The surface covered by the binder on UPF0251 protein DRQ32_05015, a bacterial target, had two main parts: a strand running through a loop into a helix near the start of the chain, and an aspartate- and cysteine-containing turn much farther along.

The target sequence was MARPHKMRTVHRPPAHAGFKPTGIRSRDLEPLPLALDELEAIRLADYLGMDHTDAAHEMEISRSTFSRLVERARRKVAEFLVEGRHLRVDGGEVHFQHNRVRCDDCGHDLTTSLNSHPKKCPSCGSTNLIDLAGGFGHGRCCRRHHNNRRR

The 80-residue minibinder started as QFAAQYHIKEGYEVWLAHKEDPETGRKYILVDVEDEDSDDPSDLLIVRFPLEDNTFDVSPREIRAFLREALARYEELKAQ

The two are predicted to dock like this:
Amino acid sequence: MARPHKMRTVHRPPAHAGFKPTGIRSRDLEPLPLALDELEAIRLADYLGMDHTDAAHEMEISRSTFSRLVERARRKVAEFLVEGRHLRVDGGEVHFQHNRVRCDDCGHDLTTSLNSHPKKCPSCGSTNLIDLAGGFGHGRCCRRHHNNRRR
Amino acid sequence: QFAAQYHIKEGYEVWLAHKEDPETGRKYILVDVEDEDSDDPSDLLIVRFPLEDNTFDVSPREIRAFLREALARYEELKAQ
Repeated sequence: MARPHKMRTVHRPPAHAGFKPTGIRSRDLEPLPLALDELEAIRLADYLGMDHTDAAHEMEISRSTFSRLVERARRKVAEFLVEGRHLRVDGGEVHFQHNRVRCDDCGHDLTTSLNSHPKKCPSCGSTNLIDLAGGFGHGRCCRRHHNNRRR
Repeated sequence: QFAAQYHIKEGYEVWLAHKEDPETGRKYILVDVEDEDSDDPSDLLIVRFPLEDNTFDVSPREIRAFLREALARYEELKAQ
């Protein structure tokens, strides 16, 4: 029997699901998966400059688990940069704290609560809005997790 | 140089990078378009969009317009 896995807390869906060198087909590049929790570890430690204790608290994991996670993530980013691979941002056992909604007409990007369903883009008025948490398969389960925490 | 993936239309991969010509210093947006399911190694369109005022200060709307124009050119070529 597989060991139960705890879901790790991640701030919001990423803006982009992938990165690659220009001028080469993605199918001609070796893929390098960067999980959503791995990207979050980089965001907290390296983008925001948080120490590992505070960052681990944000993700609801132990400090030792966070330290191993960010080390793995940093190695993957280095491999991507050095070898020019197709970095795929997806996966990991995660729950989003917030949603990201993008206007398909003007590209405006906003952070919303998981229970919010905005009807119009605040920038251009369009109703053509894309739910990015749903695009990672996390809409329903992340809303349930969020609601339980509020209790 | 590294490009970020954008979702524009199902069935296509569309990638965008900010580029600068090392000889002239001219800044442009580069867009790669490919069919998600194609096995043809030559099936990649690269489009370059020169930037007015030679600056990367472009709005999300301008970025969206570049991406859509590149995809439209790809679809037009495939239809020929």

The binder's first strand paired with the target backbone at Gly18, Lys20 and Thr22. Its next two strands lay over the same region, an acidic loop met target Arg25 and Arg27, and its helix reached the turn from target Asp104 to Gly107. All structures and binding outcomes here were computed, not measured. Each mutant was made from the best design so far, the parent.

Given Pro41Asp, binding was expected to diminish. This proline in the binder's acidic loop had only grazed target Arg25. The aspartate formed a salt bridge there but also sat near the like charge of target Asp28, while binder Glu36 and Ser38 lost backbone hydrogen bonds to target Arg27 and Arg25, respectively. Those costs probably outweighed the new bridge, and the proline stayed.

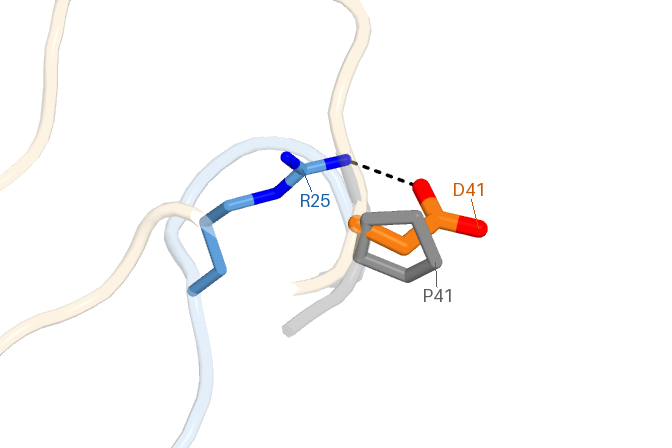
Pro41Asp is shown beside target Arg25, with the old side chain gray, the new one orange and the target blue. The close-ups each come from a single predicted structure, whose polar contacts are dashed; only those that persist from model to model count as bonds in the text.

For Arg64Pro, predicted binding was far lower. From the binder's helix, the arginine had lain against target Asp104, pairing with its charge and hydrogen-bonding to its backbone. The mutant could not be placed reliably and was dropped. Proline offers neither polar interaction and may also have distorted the helix.

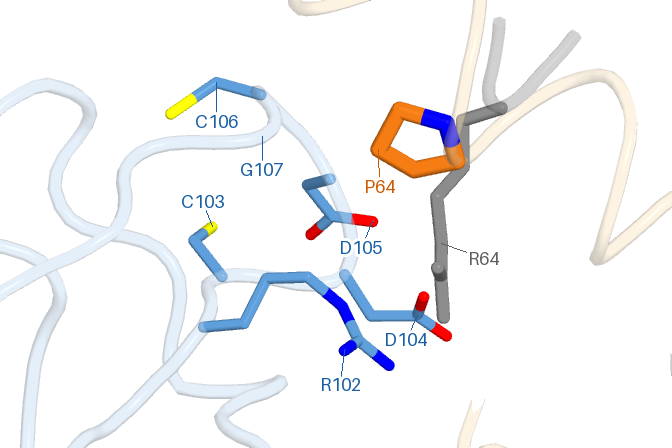
Arg64Pro is shown with target Arg102 through Gly107.

Computed binding for Glu76Ala was essentially unaltered. Neither side chain made a lasting target contact from this position late in the binder's helix, which presumably explained the indifference. The parent was retained.

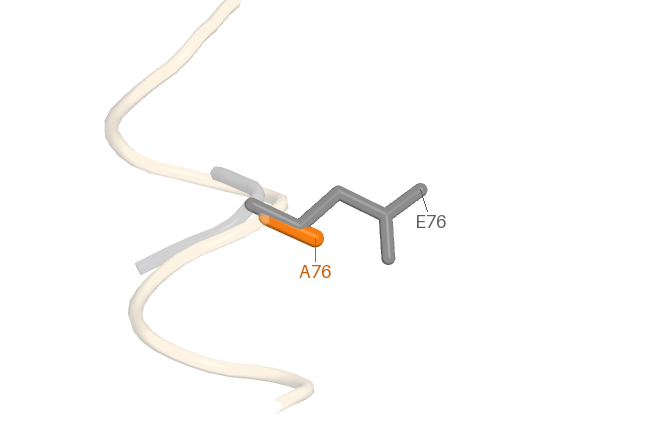
Glu76Ala is shown with no target residue near enough to draw.

When Val14Thr was applied, predicted binding went up, and this mutant became the parent. The mutation swapped a methyl for a hydroxyl in the second strand while keeping the branched shape that suits a sheet. Neither residue engaged the target steadily, and binder Glu36 lost its backbone hydrogen bond to target Arg27, so the contacts did not explain the gain.

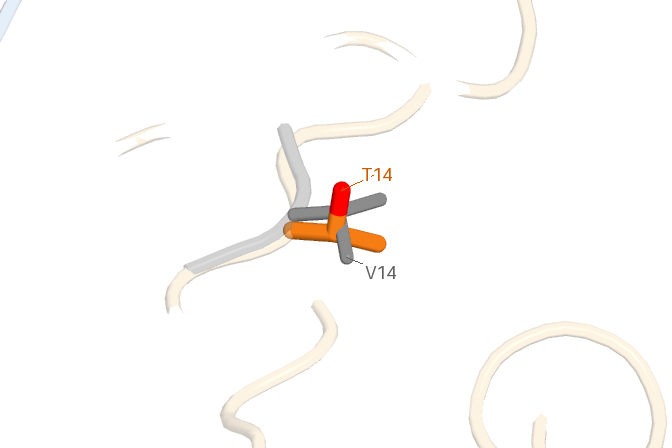
Val14Thr appears without target residues, none being close enough.

The predicted effect of Trp15Ser, judged against the new parent, was a large reduction in binding. The second-strand tryptophan had spread across target Gly18, Phe19, Lys20, Ser26 and His86. With serine, no convincing complex emerged, probably because so small a side chain left that patch uncovered. Tryptophan was kept.

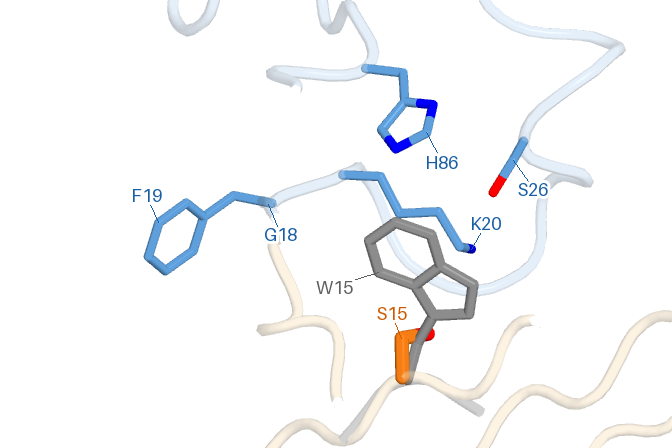
Trp15Ser is shown against target Gly18, Phe19, Lys20, Ser26 and His86.

Given Arg68Asp, much weaker binding was expected, and the mutant was set aside. The helix arginine had hydrogen-bonded to the backbone of target Asp104 and Asp105. Aspartate made no persistent contact, and binder Arg64 stopped resting on target Gly107. A short acid cannot donate those bonds and was probably unwelcome beside an acidic turn.

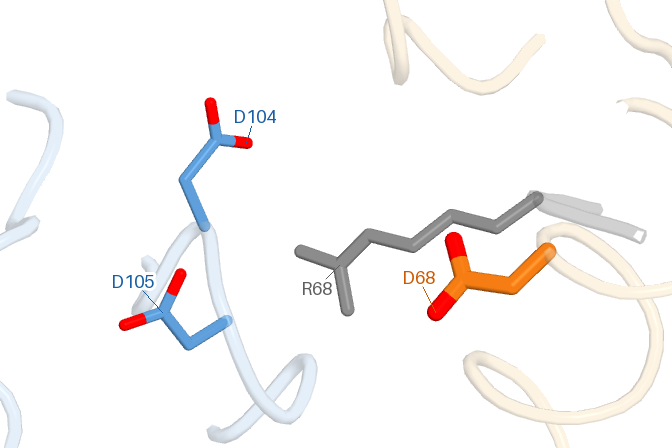
Arg68Asp is shown near target Asp104 and Asp105.

For Asp32Gly, modelled binding was far lower. The third-strand aspartate had made a salt bridge with target Lys20 and a hydrogen bond to the backbone of target Gly23. The mutant's placement was uncertain, and it went no further. Losing the carboxylate was the likely cause, perhaps compounded by glycine loosening the strand.

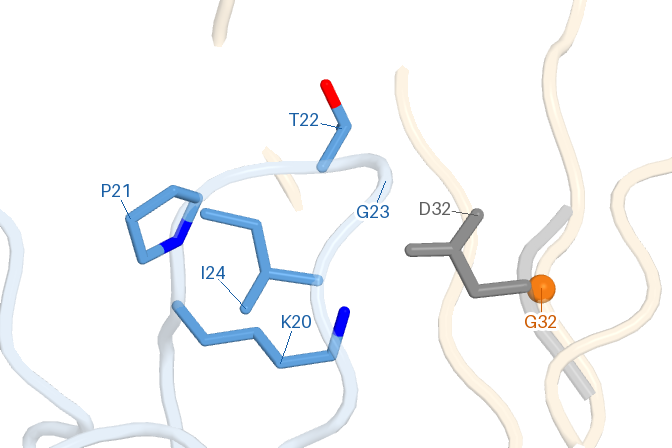
Asp32Gly is overlaid on the parent's pose beside target Lys20 through Ile24.

The computation for Trp15Tyr gave weaker binding, so the parent stood. Tyrosine still lay against target Lys20 and Ser26 but gave up the tryptophan's contacts with Gly18, Phe19 and His86. A single aromatic ring apparently covered too little of this surface.

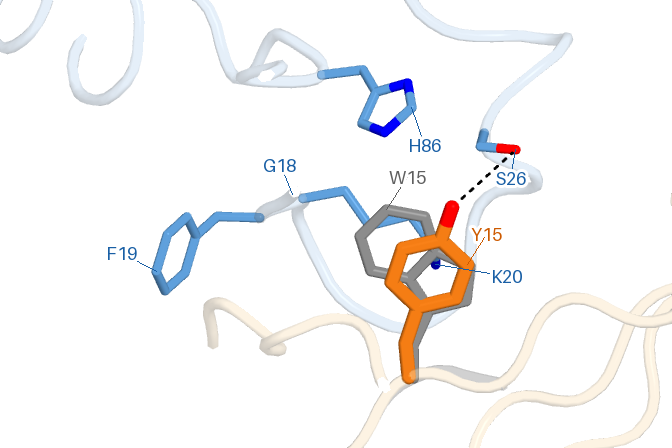
Trp15Tyr is drawn with target Gly18, Phe19, Lys20, Ser26 and His86.

With Ala4Gln in the binder, predicted binding went down. The first-strand alanine had nestled against target His16 and Phe19, and glutamine kept both contacts while adding a hydrogen bond to that histidine. The contacts alone did not account for the loss, though ordering a long polar side chain may have cost more than the bond returned. Alanine remained.

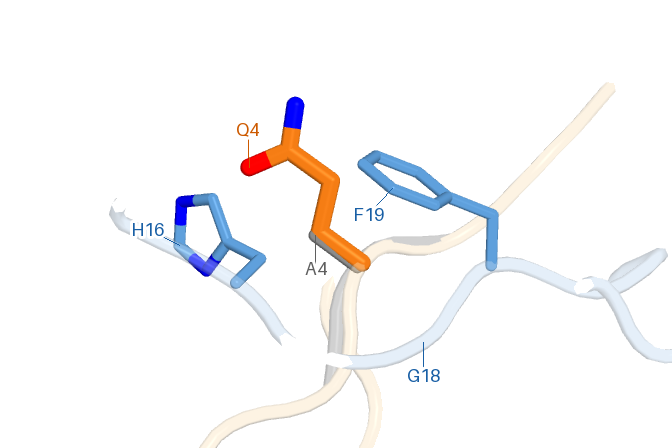
Ala4Gln is shown beside target His16, Gly18 and Phe19.

The effect of Glu13Tyr, relative to the parent, was a steep fall in predicted binding. The second-strand glutamate had hydrogen-bonded to target Ser26. The tyrosine mutant had no well-defined position on the target and was discarded. A bulky ring may have fitted poorly where a flexible acid had served.

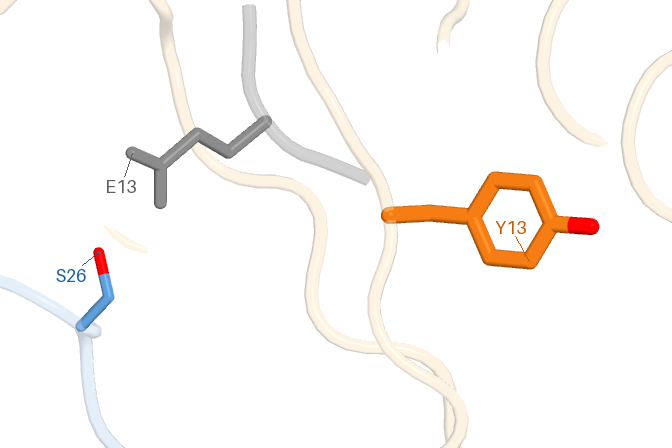
Glu13Tyr is laid onto the parent's pose next to target Ser26.

Given Lys19Leu, binding was expected to improve, and the mutation was carried forward with Val14Thr. The second-strand lysine had hydrogen-bonded to target Thr22, whereas leucine had no stable target contact. Binder Gln1 now leaned on that threonine, and binder Phe2 lost contact with target Lys20. The hydrogen bond was evidently dispensable, but these shifts offered no clear reason for the gain.

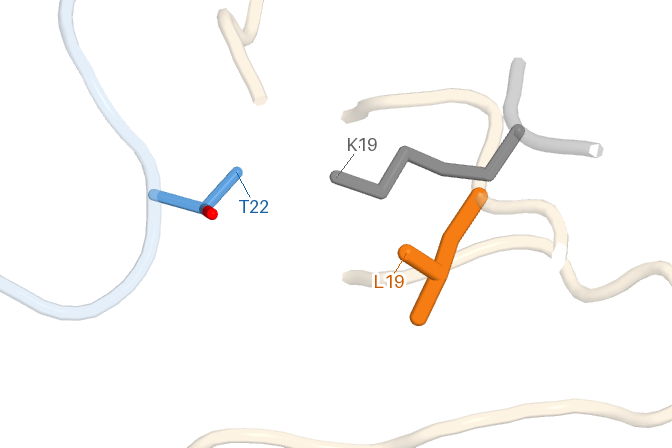
Lys19Leu is shown near target Thr22.

For Pro60Tyr, predicted binding was much lower, and the parent was unchanged. The proline in the binder's helix had sat against target Gly107, where the lack of a side chain allows a close approach. No trustworthy arrangement was found with tyrosine, whose ring was plausibly too large for the space.

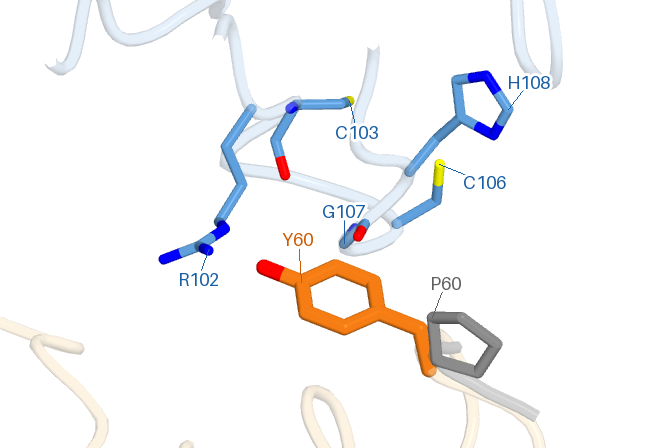
Pro60Tyr is overlaid on the parent's pose with target Arg102, Cys103, Cys106, Gly107 and His108.

Computed binding for Trp15Arg was far weaker, and this mutant was abandoned. Where tryptophan had covered the target strand along with Ser26 and His86, arginine yielded no dependable complex. I suspect it both lacked the broad ring surface and brought positive charge too near target Lys20.

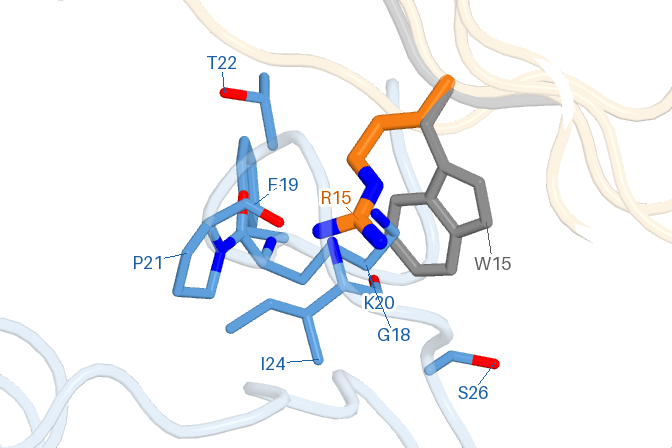
Trp15Arg is laid onto the parent's pose with target Gly18 through Thr22, Ile24 and Ser26.

When Ala17Leu was introduced, modelled binding went down. The second-strand alanine had only brushed target Thr22. Leucine made fuller contact, but binder Gln1 lost its packing against that threonine, while binder Phe2 regained target Lys20. The added bulk may have displaced a neighbor without improving the fit, and alanine was retained.

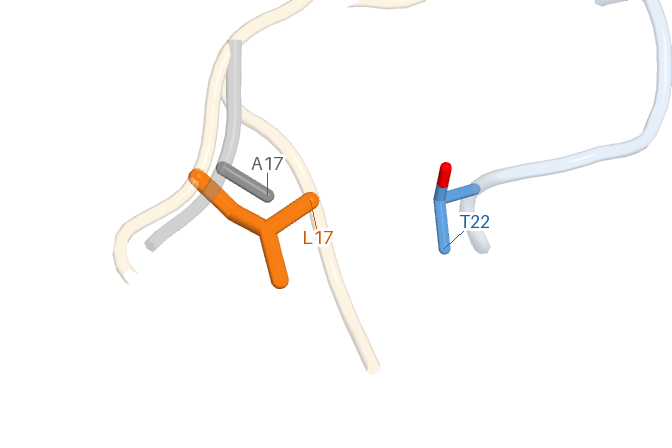
Ala17Leu is drawn beside target Thr22.

The effect of Ala3Asp against the parent was a large predicted loss of binding. The first-strand alanine had shared a backbone hydrogen bond with target Lys20, which aspartate kept while adding packing and a salt bridge. Binder Gln1, Phe2 and Ile46 also gained contacts, but binder Leu44 left target Gly23 and Ile24, and binder Ser38 lost its bond to target Arg25. Accommodating the aspartate seemed to unseat the binder's loop, so alanine stayed.

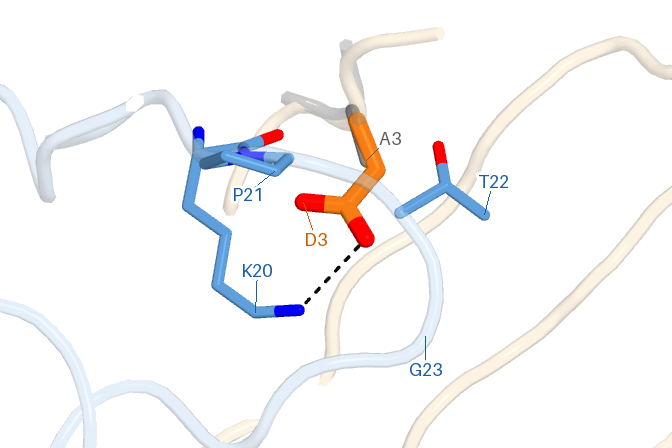
Ala3Asp is shown with target Lys20 through Gly23.

Given Ala3Phe, binding was expected to diminish sharply, and the mutation was not kept. The backbone bond survived, the ring lay over target Lys20, Pro21 and Thr22, and binder Phe2 and Glu34 gained contacts with that lysine. However, binder Leu30, Asp32 and Leu44 lost their respective contacts with target Thr22, Gly23 and Ile24. As with aspartate, a larger side chain apparently disturbed the grip on the target loop.

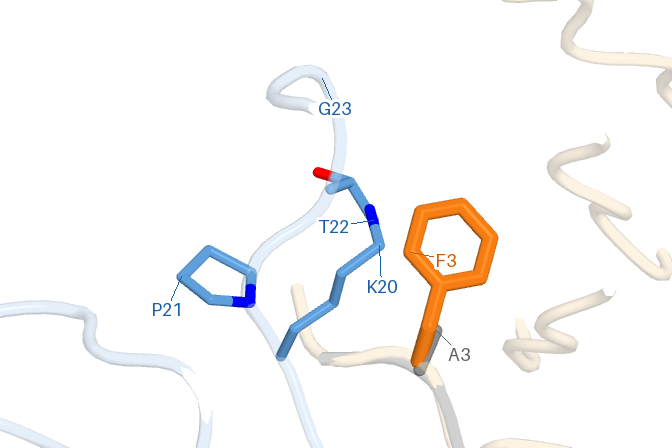
Ala3Phe is drawn against target Lys20 through Gly23.

For Arg61Ala, computed binding was far lower, leaving the parent in place. The helix arginine had rested against target Cys106 and shared a backbone hydrogen bond with it. Alanine could in principle keep that bond, yet its binding position was unresolved, suggesting that the long side chain mattered for packing or for its charge near the acidic turn.

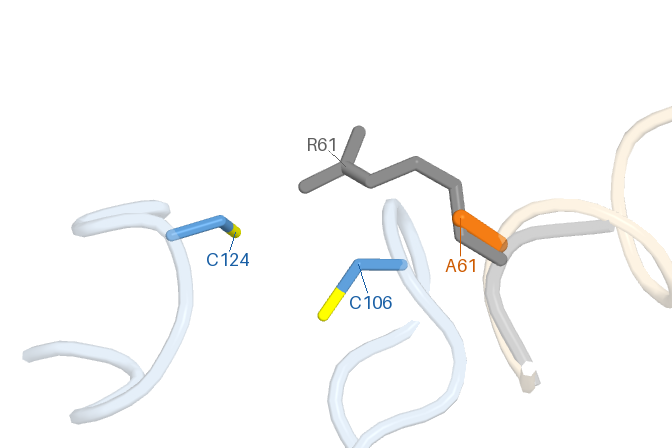
Arg61Ala is overlaid on the parent's pose near target Cys106 and Cys124.

The computation for Asp32Glu gave tighter binding, and this mutant became the parent. Glutamate preserved the salt bridge to target Lys20 and the bond to the Gly23 backbone while adding contact with target Thr22. Binder Phe2 also settled back onto the lysine. The extra methylene seemed to supply packing without sacrificing either polar interaction.

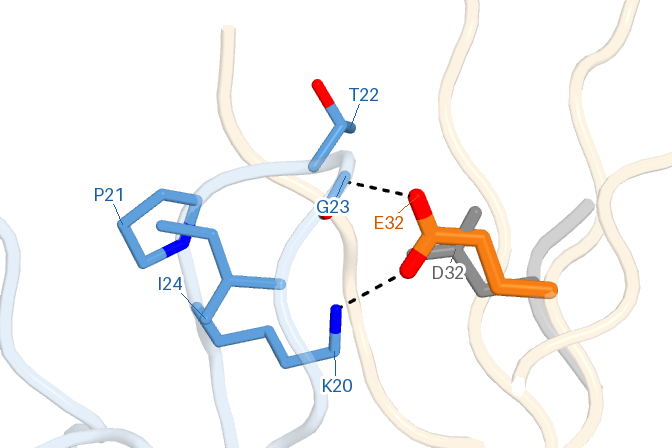
Asp32Glu is shown with target Lys20 through Ile24.

With Trp15Phe applied to that parent, predicted binding went down, and tryptophan stayed. Phenylalanine held on to target Lys20, Ser26 and His86 but missed Gly18 and Phe19. Tyrosine had missed the same pair, which suggested that reaching them took the full indole ring system.

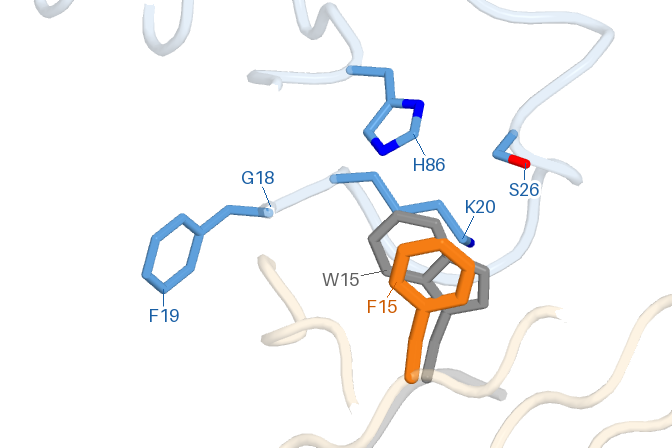
Trp15Phe appears with target Gly18, Phe19, Lys20, Ser26 and His86.

The best design overall carried Val14Thr, Lys19Leu and Asp32Glu. It was predicted to bind far better than the starting design, with a confidently modelled interface.

Its sequence was QFAAQYHIKEGYETWLAHLEDPETGRKYILVEVEDEDSDDPSDLLIVRFPLEDNTFDVSPREIRAFLREALARYEELKAQ

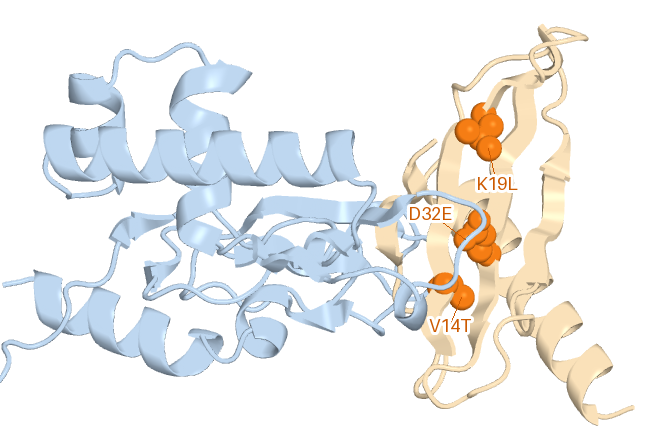
The whole final complex shows the target in pale blue, the binder in pale orange and the mutated side chains as orange spheres.

Along the target's strand and adjoining loop, the predictions favored backbone pairing supported by tryptophan at binder position 15, glutamate at 13 for target Ser26, and an acid at 32, preferably glutamate, for target Lys20 and Gly23. At the target's acidic turn they favored a compact proline at binder position 60 and arginines at 61, 64 and 68. Threonine at 14 and leucine at 19 were preferred without steady target contact. The predictions argued against enlarging the binder's alanines at 3, 4 and 17 or adding an acid at 41 near target Asp28, since each such mutation gained a local contact yet lowered expected binding.